Substitutions in a nanobody against serotonin N-acetyltransferase

The target is serotonin N-acetyltransferase, an enzyme of melatonin synthesis.

Target sequence: MALESVHPVTLPPASPEGRRRHTLPASEFRCLTPNDAVCVFEIEREAFVSVSGACPLALDEIRHFLTLCPELSLGWFEQGRLVAFVIGSLWDQDRLTQESLTLHRPAGSTAHVHVLAVHRTFRQQGKGPVLLWRYLQYLRGLATVRRALLMCEDALVPFYEKCGFRVLGACTVTVGALAFTELQCSLRAHAYQRRNSGC

Starting nanobody sequence: QVQLQESGGGLVQAGGSLRLSCAGSGRLSDFYFVAWFRQAPGKEREFVSSIEWSDGYTVYRDSVKGRFTIARDNAANAVYLQMNSLKPEDTAVYYCAAFDGGGSPDYWGQGTQVTVSS

Predicted starting complex, target first:
């Protein structure tokens, strides 16, 4: 389930284990691995359980995607600590279905964005849009991916539209009583995108 | 308001090198990404590489990794694509594009032809 971007709340860093890591990169973007799954889940749980009462992905689903298709998931690290992430998979259709929530279709040309989240102590610093924009460029570098696709609650539609997604309509996927809007970003360029300014 | 202009294309033998340049009539540093795309006859325009202006984060199409290098130069107000170990499959019109946000390019150049002969 692709749920809302987590923007509104920041808190101080919580990890006592992170002290005295002087050799770690100050900032790093990399694909996630199964070893990152617990850290991903901890950020997701904090971001979504207090708001909606449920996580978009369970820990074993996160491990599953990071095992099957780690190249579709991107993490943002500060001082060696995960601060934001995207979990993705491939899909072989141009619209989401209930099966797309849990399946990876390696021959597909659609990148399904399941979850985008930012650690609460790093929110409201613009990291969500930056990570998503870098992820879209990263996807453009993959030869077989033609589009990114996600579903979100109506309140998040303006956020994704500002990030370059367009609304396709109501999503046929439901989770419990929740309904979603489906959005797409084309990764293939058209000859005419938008006119340069009128000068 | 920003016009993009590519230069540096031409004819080169396989295994050779070319450097493309993209110049803007306005400041390229005002864009989030500047990217190169290419289009061969009868094919869709495809992404080649991009660079984020603020911190130099780069992305490459898999087929060009290790052969092409994108770079930015704030003083020259330009973006470059160094193309090494060129193959006939790299033959295309190469376009510079600028992203005002992350979704789709907002501005395009007119393109420069690169032809790689075997």

The site centers on a helical stretch of the target that includes Trp133, Arg134, Gln137, Tyr138, Arg140 and Gly141. Around it lie Phe29, Lys162, Cys163 and loop residues such as Arg146, Arg188, Ala189 and Arg195. Numbering is sequential along each chain and follows no antibody scheme.

All structures here are models, and every effect on binding is computed from them rather than measured. Each step makes one substitution in the reference, meaning the best design up to that point.

What happens when the nanobody's Phe99, in CDR3, is changed to Tyr? Predicted binding is much weaker. The phenylalanine rests against the target's Gln137 and Arg140, whereas the tyrosine variant cannot be placed on the target with confidence. Tyrosine adds only a hydroxyl, so the inference is that this spot takes poorly to a polar group.

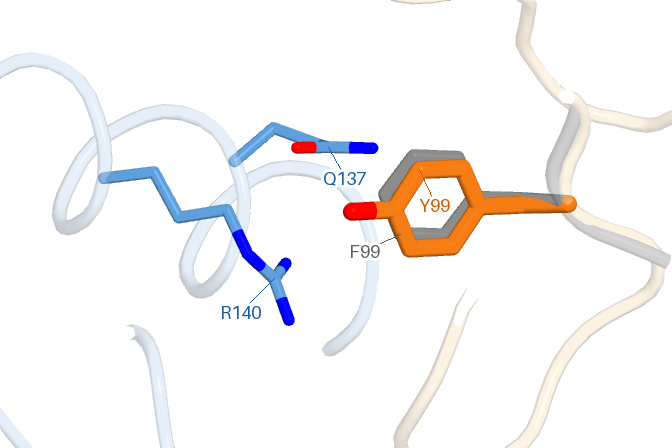
Phe99 to Tyr, overlaid on the reference pose, with the old side chain gray, the new one orange and the target's Gln137 and Arg140 blue. These views use one predicted model apiece and draw its polar contacts as dashes; the discussion ignores those that don't recur across predictions.

How does Gly103 to Leu, also in CDR3, fare? It is predicted to be very harmful. The glycine's backbone makes a hydrogen bond to the target's Arg140, and with leucine no reliable pose emerges. Glycine lets a loop bend tightly and come close to a surface, and a side chain may prevent either.

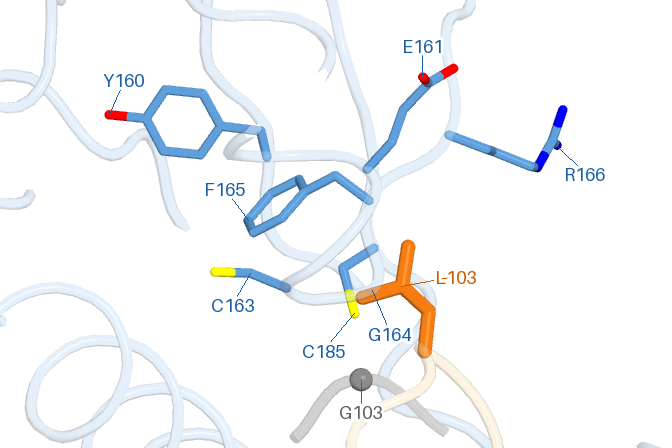
Gly103 to Leu, overlaid on the reference pose, with target residues including Cys163, Gly164 and Phe165.

What comes of Tyr57 to Phe in CDR2? Computed binding goes up, and this design becomes the reference. The tyrosine lies against the target's Arg134; the phenylalanine keeps that contact and also meets the target's Phe29. Without its hydroxyl, the ring probably settles more easily beside that nonpolar neighbor.

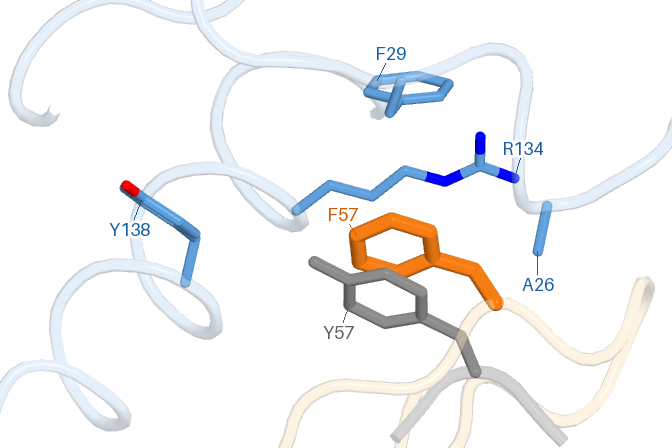
Tyr57 to Phe, with the target's Ala26, Phe29, Arg134 and Tyr138.

What is the effect of Gly101 to Asp in CDR3? The variant is expected to be a far weaker binder. The glycine only grazes the target's Trp133, while the aspartate presses against it and the nanobody shifts. More contact need not be better contact: a carboxylate gives up favorable interactions with water when it lies against an aromatic ring, and the loop may also miss glycine's flexibility.

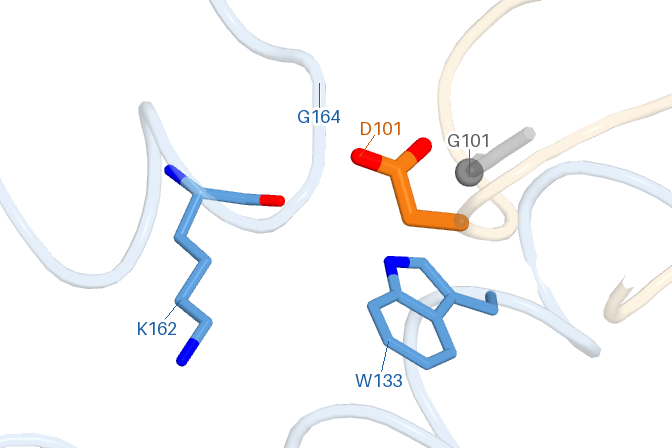
Gly101 to Asp, with the target's Trp133, Lys162 and Gly164.

How does the design respond to Phe33 to Leu in CDR1? Computed binding goes down sharply. The phenylalanine sits against Trp133, Arg134 and Gln137 of the target helix, and the leucine variant has no dependable placement. Leucine is also hydrophobic, which suggests that the breadth and flatness of the ring matter here.

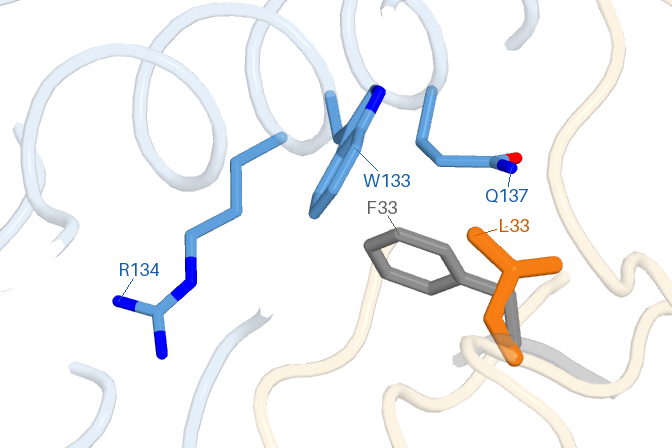
Phe33 to Leu, overlaid on the reference pose, with the target's Trp133, Arg134 and Gln137.

What about Gly101 to Gln in CDR3? It is far inferior by the score. In place of glycine's light touch on the target's Trp133, the glutamine lies against the target's Lys162. Since this neutral side chain fares badly too, aspartate's charge cannot be the whole explanation, and the loop seems to need glycine's small size or backbone freedom.

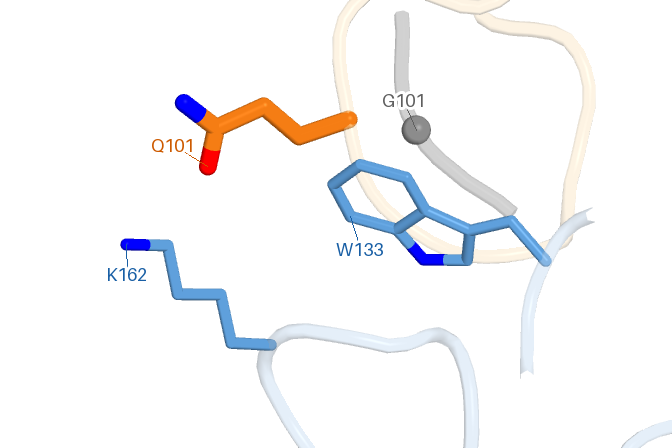
Gly101 to Gln, with the target's Trp133 and Lys162.

What does Pro105 to Ala do in CDR3? Predicted binding is much weaker. The proline has no lasting contact with the target, yet the alanine variant yields no trustworthy pose. Contacts do not explain this; proline restricts the backbone and may hold the loop in shape.

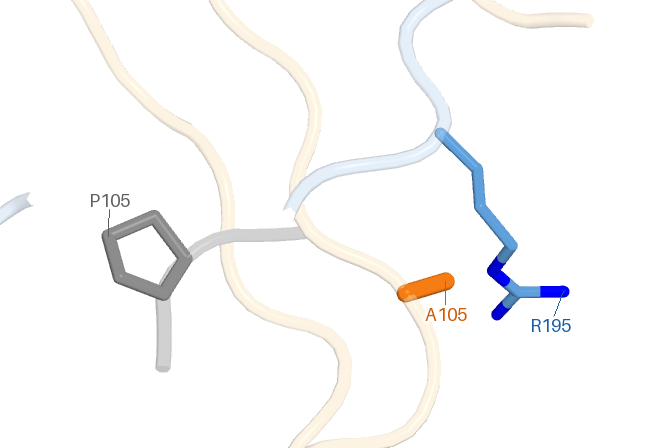
Pro105 to Ala, overlaid on the reference pose, with the target's Arg195.

And how does Pro105 to Val turn out? This too is predicted to be very harmful. The valine brushes the target's Ser197, but the pose moves and the nanobody's framework Phe37 loses its contact with the target's Ala189. Valine is near proline in size, so both results point toward the ring's hold on the backbone as the useful feature.

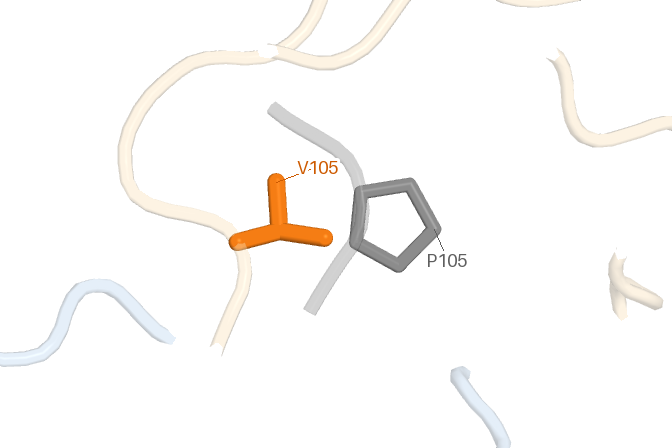
Pro105 to Val, with no target residue near enough to be drawn.

Where does Tyr107 to Arg, in CDR3, lead? Computed binding goes down. The tyrosine rests on the target's Asn196, while the arginine finds no stable partner. As the pose shifts, the nanobody's Glu44 loses a salt bridge to the target's Arg188, and the nanobody's Arg61 comes near that same positive residue. Lost packing and a less favorable arrangement of charges may both contribute.

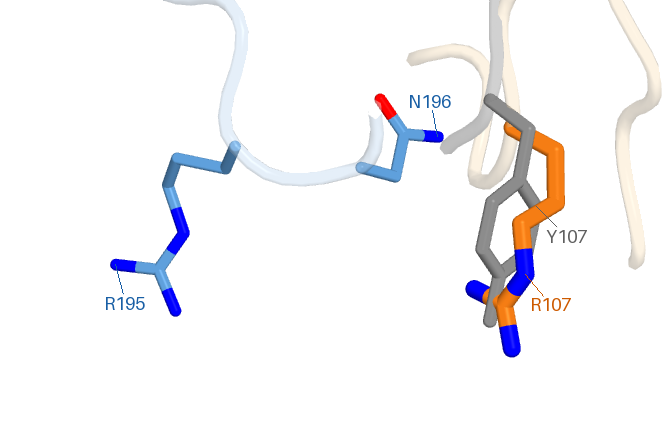
Tyr107 to Arg, with the target's Arg195 and Asn196.

What follows from Phe99 to Glu in CDR3? The result is expected to be a much weaker binder. The ring's packing on the target's Gln137 and Arg140 gives way to an uncertain pose. Glutamate could in principle pair with arginine, but as with tyrosine, a polar group appears unsuited to this spot.

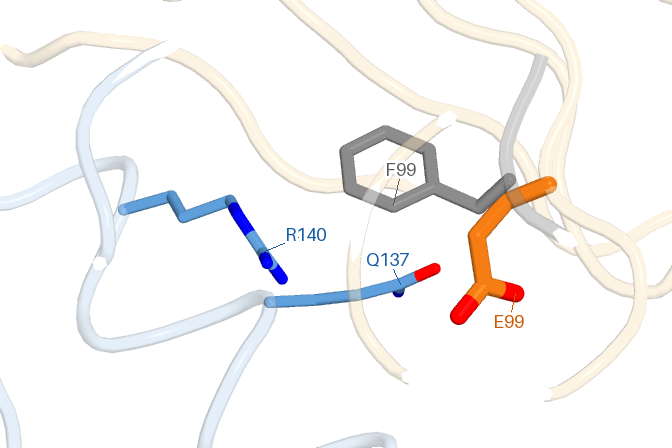
Phe99 to Glu, with the target's Gln137 and Arg140.

How does Phe33 to Lys in CDR1 compare with the reference? It is far inferior by the score. No convincing pose replaces the one in which the ring covers the target's Trp133, Arg134 and Gln137. Like leucine, lysine lacks a flat aromatic face, and its positive charge near the target's Arg134 may be a further cost.

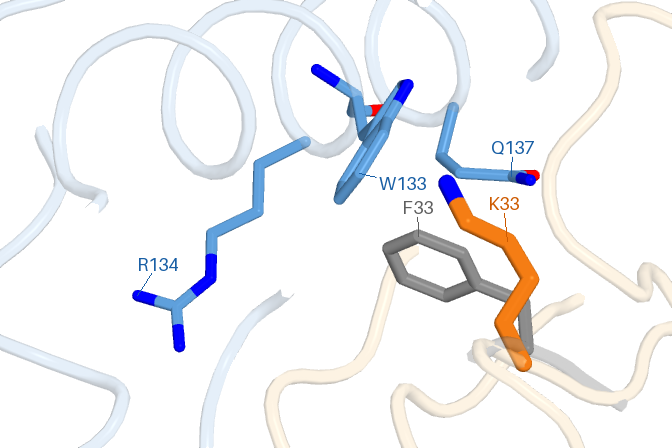
Phe33 to Lys, overlaid on the reference pose, with the target's Trp133, Arg134 and Gln137.

What happens with Gly102 to Ile in CDR3? Predicted binding is far weaker. The glycine skims the target's Trp133, Leu136, Arg140 and Cys163, and the isoleucine variant cannot be positioned reliably. With the target close on several sides, a bulky, branched side chain probably has too little room.

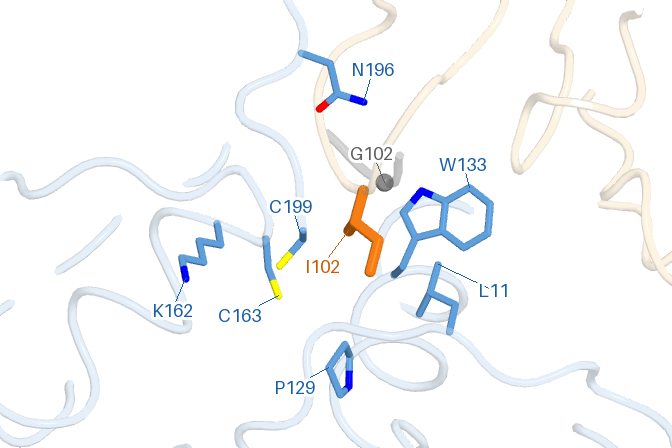
Gly102 to Ile, with target residues including Trp133, Lys162 and Cys163.

What does Gly103 to Gln bring to CDR3? Computed binding goes down steeply. The reference has a hydrogen bond from this backbone to the target's Arg140, but the variant has no settled pose. Polar glutamine and nonpolar leucine give the same outcome, implying a problem of space or backbone geometry.

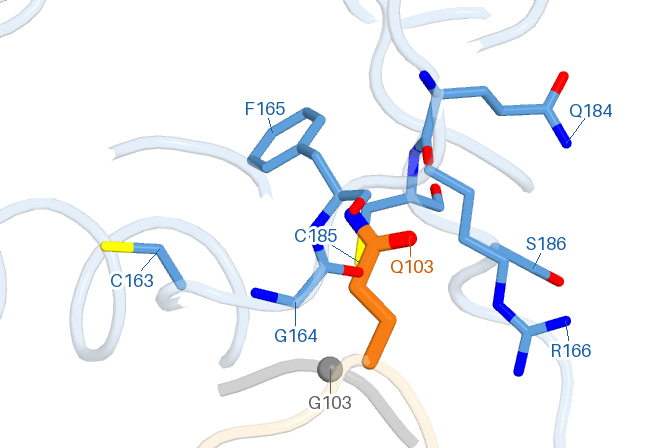
Gly103 to Gln, overlaid on the reference pose, with target residues including Cys163, Gly164 and Cys185.

What is the result of Phe99 to Leu in CDR3? It is predicted to be harmless, with no clear gain, so the reference keeps phenylalanine. The pose shifts, and the leucine only lightly touches the target's Gln137 and Arg140, where the ring packs against them. Taken with tyrosine and glutamate, this suggests that being nonpolar matters more here than being aromatic.

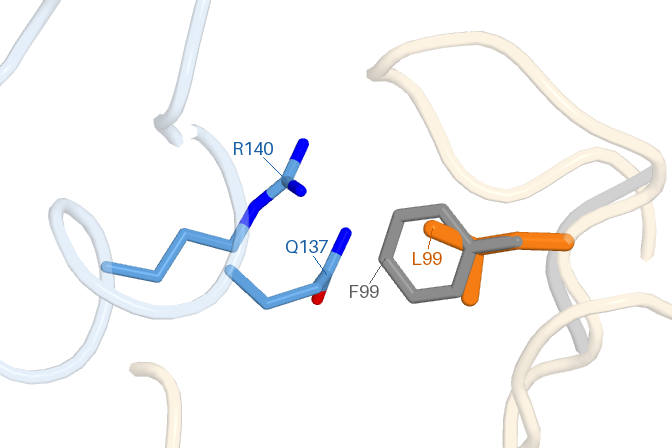
Phe99 to Leu, with the target's Gln137 and Arg140.

How does Asp55 to Glu in CDR2 fare? It is predicted to be helpful and is carried into the reference. The aspartate forms a salt bridge with the target's Arg134, whereas the longer glutamate just grazes that residue in a shifted pose. These contacts do not account for the gain, though the shift may improve the fit elsewhere.

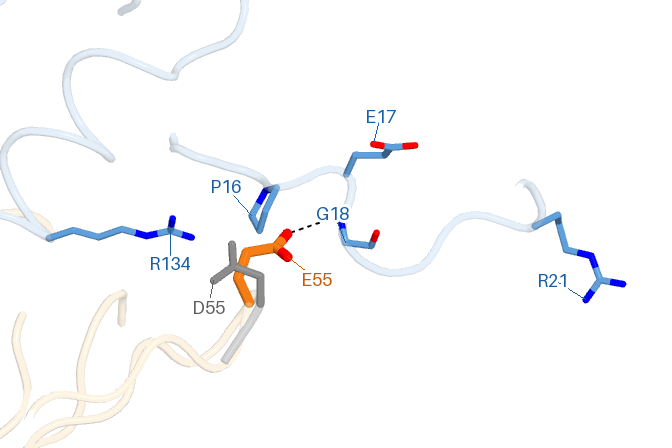
Asp55 to Glu, with the target's Pro16, Glu17, Gly18, Arg21 and Arg134.

The best design overall carries Tyr57 to Phe and Asp55 to Glu. Its predicted binding is much stronger than that of the starting nanobody, and its interface is modeled with confidence.

Final nanobody sequence: QVQLQESGGGLVQAGGSLRLSCAGSGRLSDFYFVAWFRQAPGKEREFVSSIEWSEGFTVYRDSVKGRFTIARDNAANAVYLQMNSLKPEDTAVYYCAAFDGGGSPDYWGQGTQVTVSS

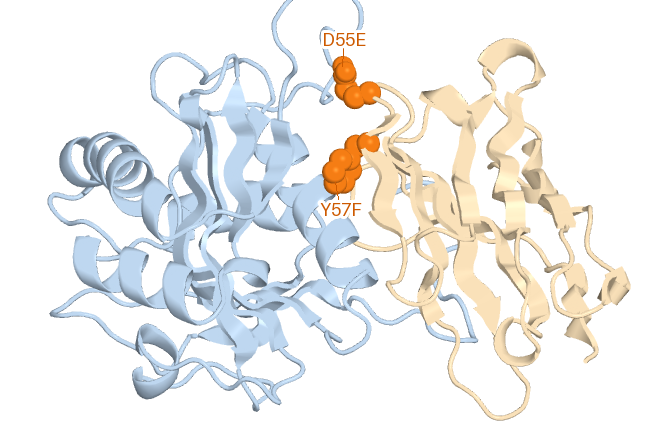
The whole final complex, with the target pale blue, the nanobody pale orange and the side chains that differ from the start as orange spheres.

What does this target want from a binder? The predictions favor aromatic and nonpolar cover for its helix. The nanobody's Phe33 meets the target's Trp133, Arg134 and Gln137 and appears to need its ring. Nanobody position 57 prefers phenylalanine to tyrosine, beside the target's Phe29 and Arg134. Position 99 accepts phenylalanine or leucine, facing the target's Gln137 and Arg140. In CDR3, the predictions also favor Pro105, Tyr107 and glycines at 101, 102 and 103, with the backbone of Gly103 hydrogen bonded to the target's Arg140 and Cys163.

Acidic side chains meet the target's arginines in the final model: the nanobody's Glu52 pairs with Arg134, its Glu44 with Arg146 and Arg188, and its Asp106 with Arg195. The nanobody's Tyr32, Phe37, Arg45, Phe47, Val59 and Trp108 add packing, and its Ser50 hydrogen bonds to the target's Gln137. None of these positions is varied, so their individual worth is untested. At nanobody position 55, glutamate is favored over aspartate even without the salt bridge.

The predictions argue against adding side chains to the nanobody's CDR3 glycines, replacing Pro105, removing the ring at 33, placing a polar group at 99 or putting arginine at 107.